# Reading a nanobody interface with a CarD-like protein

Our starting design is a 118-residue nanobody that sits across both strands and helices of its target, a CarD-like/TRCF RNAP-interacting domain-containing protein from Actinomycetota. All structures and binding effects here are computed, not measured.

The target: MNFNVGETVVYPHHGAALIEEVNERTIKGKVKKYLKLKVAQGDLTIEVPAENVDMVGVRDVVDQKGLEEVFEVLRQPYVEEPTNWSRRYKANVEKLASGDIKKVAEVVRDLWRRDQDRGLSAGEKRMLSKARQILTSELALAEDCSPERAEEILDEVLAS

The starting nanobody: QWQLVESGGGLVQAGGSLRLSCTASGFTVSTYDTGWYRQTAGNEREWVAFITKFDVLIYADSVKGRFTISRDNAKNTVYLQMNSLKPEDTAVYYCATGNPIFLEADSWGQGTPVTVSS

A model of the two together, with the target as the first chain:
Amino acid sequence: MNFNVGETVVYPHHGAALIEEVNERTIKGKVKKYLKLKVAQGDLTIEVPAENVDMVGVRDVVDQKGLEEVFEVLRQPYVEEPTNWSRRYKANVEKLASGDIKKVAEVVRDLWRRDQDRGLSAGEKRMLSKARQILTSELALAEDCSPERAEEILDEVLAS
Amino acid sequence: QWQLVESGGGLVQAGGSLRLSCTASGFTVSTYDTGWYRQTAGNEREWVAFITKFDVLIYADSVKGRFTISRDNAKNTVYLQMNSLKPEDTAVYYCATGNPIFLEADSWGQGTPVTVSS
């Protein structure tokens, strides 16, 4: 996939981002191309070396089939996991780090349902908030809707 | 033992520039995600800029276009070039390795104070 100014891509861990510029930087006498990304939901700007785009995991927005798979994940019932909090937390961090939108959906589903049942720790609340941000930003692009509408869709699917 | 040591802070007038340095010892800085954070009096620390092990540069919107993060692997050092400084940039600046998912630091140095006078 080509990455051009004005296109929207997904940056792992931070979600949907607009390619604002393609710039050159000279580092130790070598010219390197950088993509300048503006994250859709958040106060970040990210500059990615073009040569590292695949290694970092920058990708296109999920297609309709992929979106249907995300909704299927969100609808799955909560399964009580082993009680080791530290293991559970680490597993969720790894899912978010993977850049896989279905893994992000698993984190949202599990933490949202745990919150409904018994509440979340402060760390889990931050993780749910981040996971929701990632998922909502891509959902808004895939559904061509506002971030507010994407949050509503997410809540409707989780409650279903 | 792992250490990050900040330097380069000081007093500067608005519109001026400073270059902060963060030198690592005990580990190779290029294999970690490293960032700069700052704390103003009475507030929580805020993330400013991050450079990942894949040379991805991440900036808070409040500093984009004015601050540049970089790394010199031969010197095991991360830099923050701060230009067009504003009084609002007055803070203690900290270097830390961190978690780029949450933009959180794992450990902090002692910090280097920066004062921007109007």
């Amino acid at each position: 996939m080509n990455f051009n100014v004005g296109e929207t891509v997904v940056y792992p861990h931070h979600g949907a981002a607009l390619i604002e510029e393609v710039n050159e930087r000279t580092i130790k006498g070598k010219v390197k191309k950088y993509l300048k990304l503006k994250v859709a939901q958040g106060d970040l700007t990210i500059e990615v070396p073009a040569e590292n785009v695949d290694m970092v995991g920058v990708r296109d927005v999920v297609d309709q089939k992929g979106l249907e798979e995300v909704f299927e994940v969100l609808r799955q019932p909560y399964v009580e996991e082993p009680t080791n909090w530290s293991r559970r937390y680490k597993a969720n961090v790894e899912k978010l780090a993977s850049g896989d939108i279905k893994k992000v959906a698993e984190v949202v589903r599990d933490l949202w349902r745990r919150d409904q049942d018994r509440g979340l720790s402060a760390g889990e609340k931050r993780m749910l908030s981040k996971a929701r941000q990632i998922l909502t930003s891509e959902l808004a692009l895939a559904e061509d809707c506002s971030p507010e509408r994407a949050e509503e869709i997410l809540d409707e699917v989780l409650a279903s | 033992q792992w250490q990050l040591v900040e330097s380069g802070g000081g007093l500067v007038q608005a519109g001026g520039s400073l270059r902060l340095s963060c030198t690592a010892s005990g580990f190779t800085v290029s294999t970690y995600d490293t960032g700069w954070y700052r704390q103003t009096a009475g507030n929580e620390r805020e993330w400013v800029a991050f450079i990942t092990k894949f040379d991805v540069l991440i900036y808070a919107d409040s500093v984009k276009g004015r601050f540049t993060i970089s790394r010199d692997n031969a010197k095991n050092t991360v830099y923050l070039q701060m230009n067009s400084l504003k009084p609002e940039d007055t803070a203690v600046y900290y270097c830390a390795t961190g978690n780029p998912i949450f933009l959180e630091a794992d450990s902090w140095g002692q910090g280097t104070p920066v004062t921007v006078s109007s």

Numbering runs sequentially along each chain, with no antibody scheme. The binder's CDR2 lies along a target strand, where its L57 and Y59 form backbone hydrogen bonds with target E47 and T45. Framework residue D61 makes a salt bridge to target K38, while CDR3 reaches the target's H13 and H14 loop and the helices carrying L96 and M127.

Each round makes one swap in the best design so far, which we call the template.

## 1. D55R

We begin in CDR2 with D55R, and predicted affinity decreases. The aspartate only grazes target Y34, E47, P49 and N52, and with arginine the binder cannot be placed reliably. The longer, positive side chain may be hard to accommodate, though the contacts don't tell us why. We keep D55.

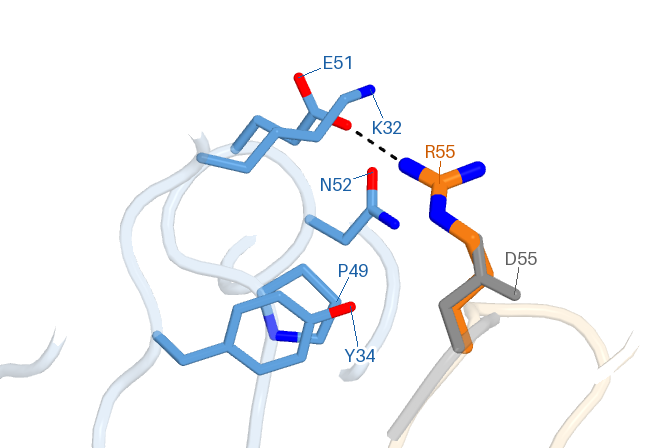
D55R, with the old side chain in gray, the new one in orange, and target K32, Y34, P49, E51 and N52 in blue. These views use one predicted model apiece and draw its polar contacts as dashes; the discussion ignores those that don't recur across predictions.

## 2. L103F

With L103F, in CDR3, the modelled interface improves greatly. Leucine hardly reaches target H14 and L44, whereas phenylalanine rests against both, so the broad ring probably fills space that was left open. Nearby, binder F102 gains contact with target R126, and binder E104 gains a hydrogen bond to target Y89. This variant becomes the template.

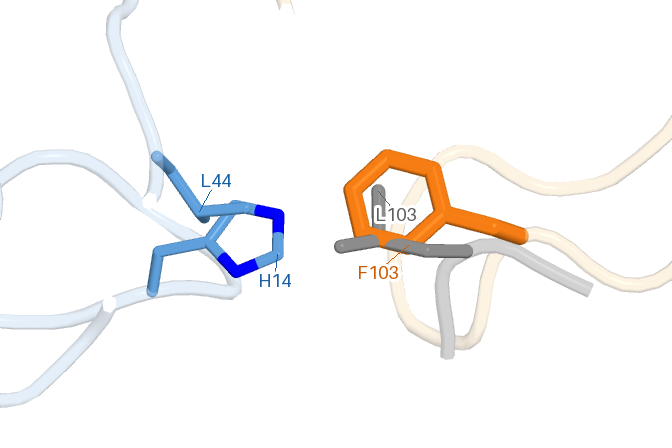
L103F beside target H14 and L44.

## 3. E104Y

One position along, E104Y is predicted to weaken binding severely. Glutamate offers a hydrogen bond to target Y89 and a salt bridge to R126. Tyrosine simply leans on Y89, and binder F102 loses touch with R126. A bulky ring seems a poor substitute for the carboxylate here, so E104 stays.

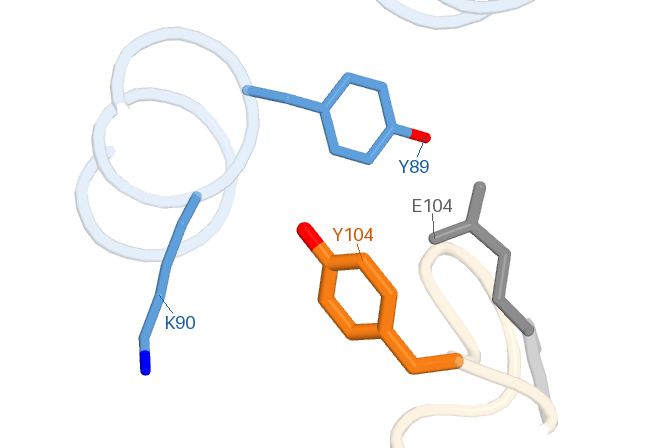
E104Y near target Y89 and K90, with the old binder laid onto the new pose.

## 4. F54E

Back in CDR2, F54E leaves predicted affinity about the same. Like phenylalanine, glutamate lies against target M55 and V56, and the backbone hydrogen bond to target N52 persists. An aromatic ring is apparently optional, but the template remains as it is.

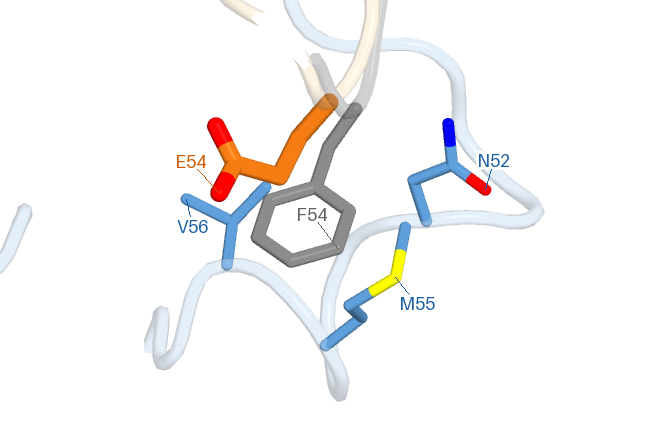
F54E with target N52, M55 and V56.

## 5. F54W

What about a larger ring? F54W is expected neither to help nor to hurt. Tryptophan keeps the same contacts with target N52, M55 and V56, suggesting that its extra surface finds little more to cover. We stay with phenylalanine.

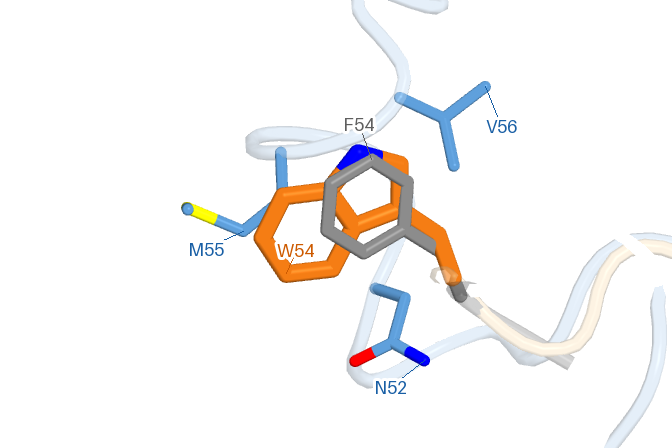
F54W next to target N52, M55 and V56.

## 6. E104P

With E104P, in CDR3, predicted affinity decreases sharply. No dependable model of the complex emerges, so we can only reason from chemistry. Proline removes the carboxylate that meets target Y89 and R126, and its constrained backbone may also distort the loop. The swap is dropped.

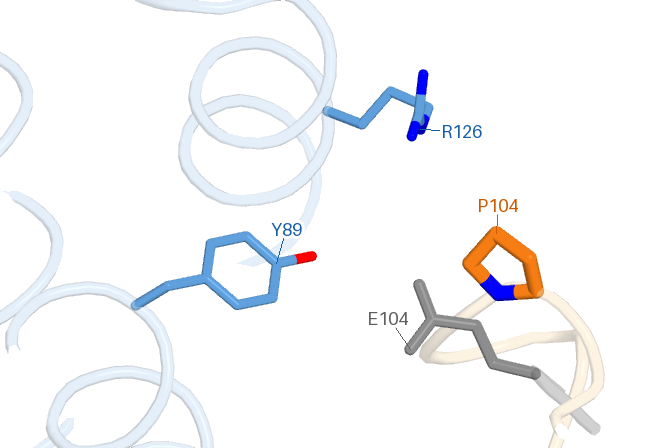
E104P alongside target Y89 and R126.

## 7. V56F

The CDR2 swap V56F is expected to hurt badly. The binder's valine nestles among target Y11, V48 and V56, while the phenylalanine variant has no trustworthy placement. This hydrophobic niche is probably too small for a ring, and the template keeps valine.

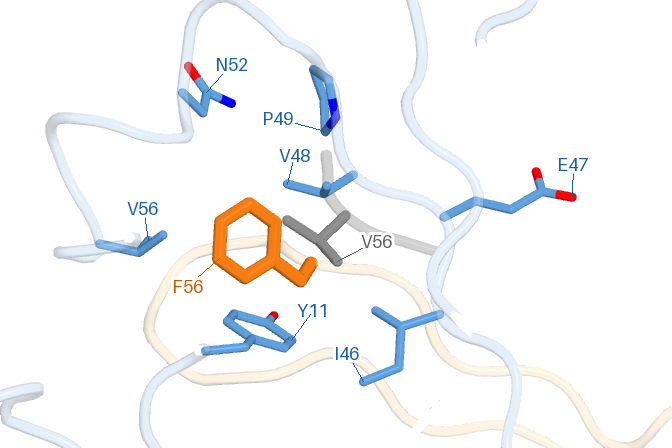
Binder V56F amid target residues including Y11, I46, V48 and V56.

## 8. F102E

When we make F102E in CDR3, the modelled interface deteriorates greatly. Phenylalanine covers target L96, R126, M127 and K130; glutamate leaves them and hydrogen-bonds to target H13. Other contacts go too, including the backbone hydrogen bond from binder P100 to target H14.

You might expect arginine and lysine to welcome an acid, but their long hydrocarbon stems, together with leucine and methionine, seem to present a mostly nonpolar surface. The template is unchanged.

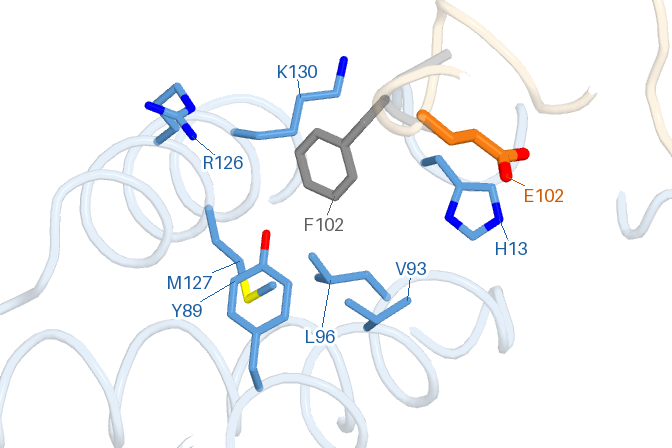
F102E with target residues including H13, L96, R126, M127 and K130.

## 9. F54I

F54I, in CDR2, is predicted to weaken binding. Isoleucine retains the contacts with target N52, M55 and V56, but the binder's own V56 loses contact with target V56. Since glutamate and tryptophan are both tolerated, the difficulty may be isoleucine's branch close to the backbone, which could nudge the loop. F54 stays.

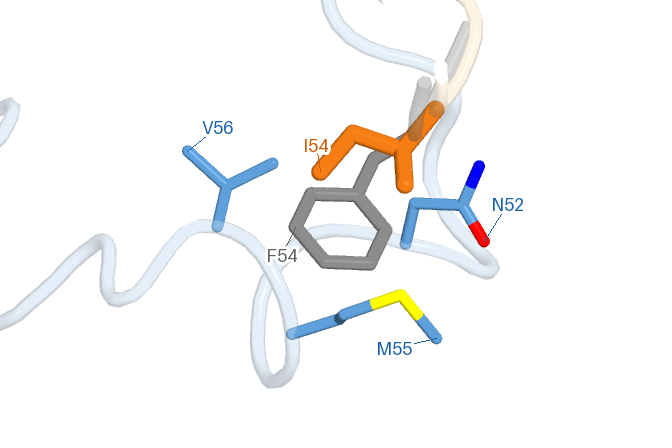
F54I against target N52, M55 and V56.

## 10. V56M

Predicted affinity decreases steeply with V56M. Methionine keeps valine's partners, target Y11, V48 and V56, and adds I46. Some contacts appear elsewhere too, yet the backbone hydrogen bond between binder Y59 and target T45 disappears. As with phenylalanine, size is the likely problem: the longer side chain may lever CDR2 away from the strand. We retain valine.

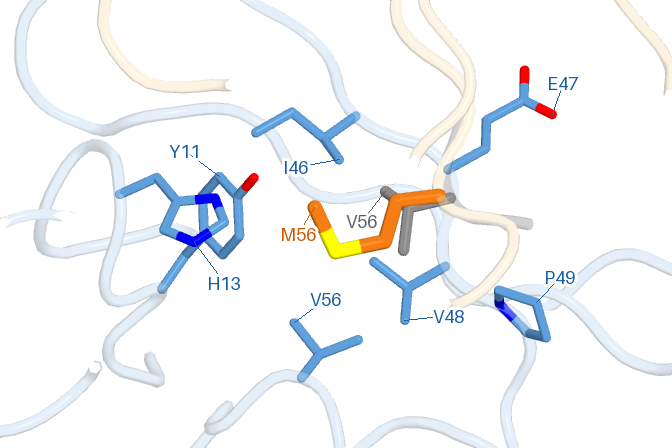
Binder V56M among target residues including Y11, I46, V48 and V56.

## 11. I101R

In CDR3, I101R is expected to hurt a great deal. Isoleucine fits against target H13, L96, A97 and K130, whereas arginine merely skims H13, H14 and K130. Its binder neighbours suffer as well: P100 loses its hydrogen bond to target H14, and F102 leaves target R126 and M127. A long, charged side chain appears to unseat the loop, so I101 remains.

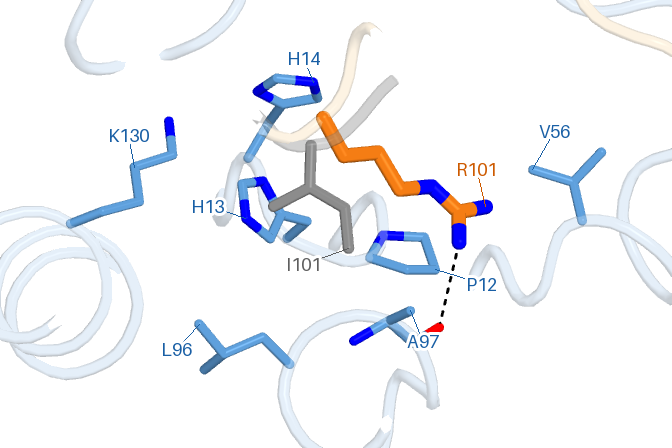
I101R near target residues including H13, H14, L96, A97 and K130.

## 12. F102L

Next door, F102L is predicted to strengthen binding greatly. Leucine holds on to target M127 and K130 but gives up L96 and R126, and binder E104 loses its salt bridge to R126. Those losses don't explain the outcome, although a smaller hydrophobic side chain may sit more comfortably against the helix. The template now carries F102L/L103F.

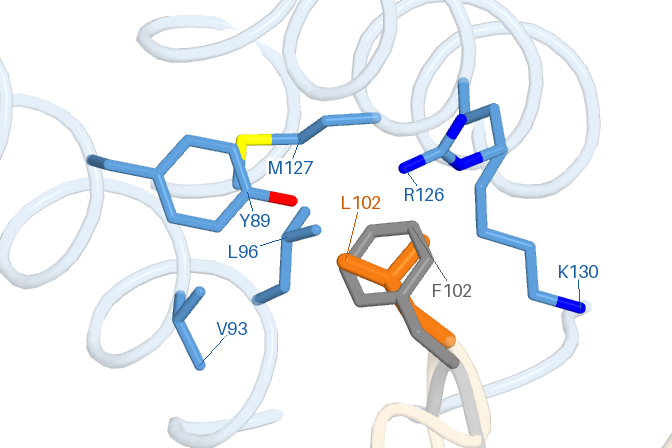
F102L facing target residues including L96, R126, M127 and K130.

## 13. L102H

At the same position, L102H makes the modelled interface deteriorate sharply. Where leucine touches target M127 and K130, histidine finds no lasting partner, and binder I101 comes away from target L96, A97 and K130. Taken with the glutamate result, this suggests that the patch disfavors polar side chains. Leucine is carried forward.

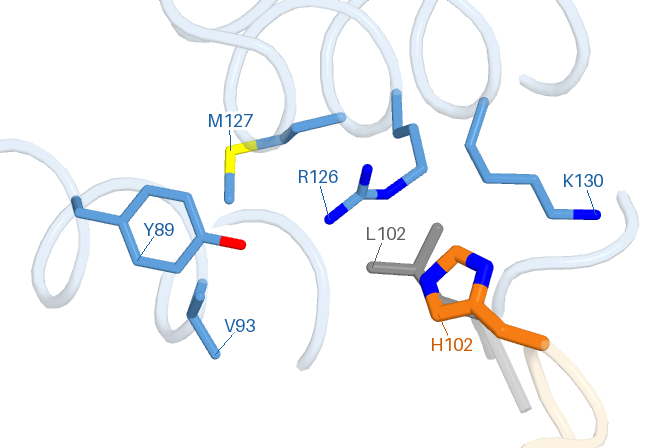
L102H with target Y89, V93, R126, M127 and K130.

## 14. F103L

F103L restores the starting residue, and predicted affinity decreases greatly. The ring's close contact with target H14 and L44 dwindles to a light touch on L44. Binder I101 also leaves target K130, and binder E104 no longer lies against target Y89. Notice that E104 regains its salt bridge to target R126, which evidently cannot compensate. We keep F103.

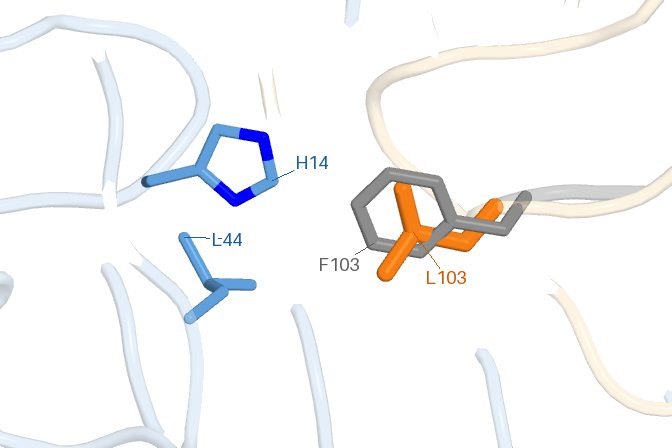
F103L beside target H14 and L44.

## 15. D55G

Removing a CDR2 side chain with D55G has essentially no predicted effect on binding. Aspartate brushes target Y34, E47, P49 and N52, and glycine still brushes all but N52. The acid therefore seems to contribute little, and arginine's earlier penalty more likely reflects its own bulk or charge. The template keeps D55.

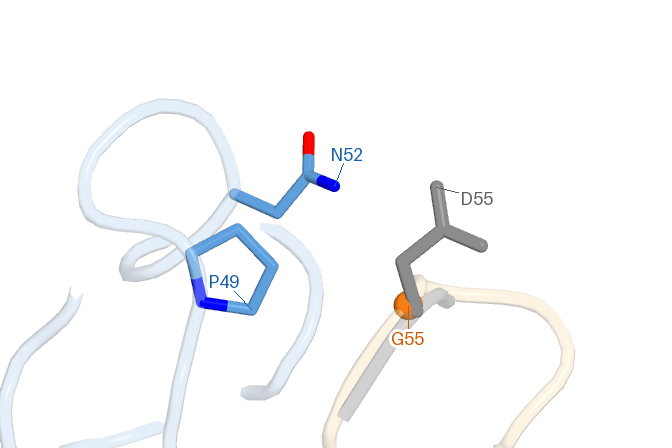
D55G near target P49 and N52.

## 16. I58H

I58H, also in CDR2, is predicted to weaken binding drastically. Isoleucine sits on target L44 and I46, and with histidine no convincing bound arrangement is found. A polar ring plausibly suits this greasy surface poorly and may disturb the backbone pairing on either side. I58 stays.

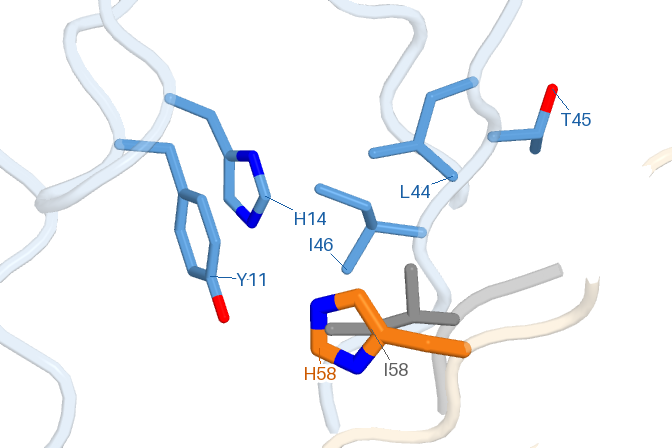
I58H with target Y11, H14, L44, T45 and I46.

## The resulting design

The best of the series is F102L/L103F, with a confidently modelled interface and far better predicted binding than the starting design.

Its sequence: QWQLVESGGGLVQAGGSLRLSCTASGFTVSTYDTGWYRQTAGNEREWVAFITKFDVLIYADSVKGRFTISRDNAKNTVYLQMNSLKPEDTAVYYCATGNPILFEADSWGQGTPVTVSS

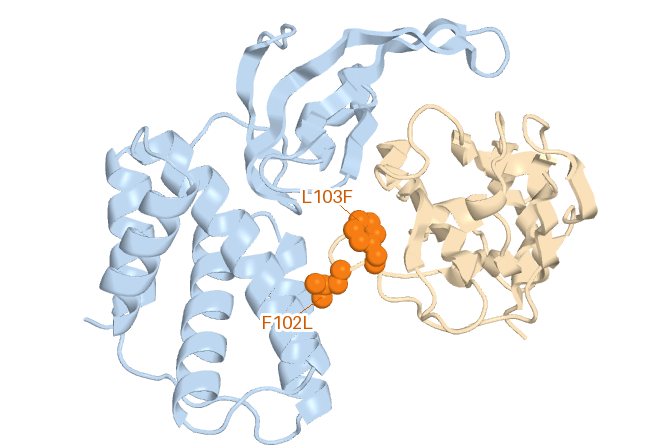
The whole final complex, with the target in pale blue, the binder in pale orange and the F102L/L103F side chains as orange spheres.

## What this target wants

The predictions favor a CDR2 that pairs with the target strand through the backbones of L57 and Y59, supported by well-fitted hydrophobic side chains. That means a small valine at binder position 56, where phenylalanine and methionine fare poorly, and isoleucine over histidine at 58. Binder positions 54 and 55 are more forgiving, apart from isoleucine at 54 and arginine at 55.

In CDR3, they favor isoleucine at 101 against target L96 and A97, leucine at 102 against target M127 and K130, and phenylalanine at 103 across target H14 and L44. At binder position 104, glutamate hydrogen-bonded to target Y89 is preferred to tyrosine or proline, though its salt bridge appears dispensable. Above all, the predictions argue against putting polar or charged side chains at binder positions 58, 101 and 102, and against adding bulk simply to make more contacts.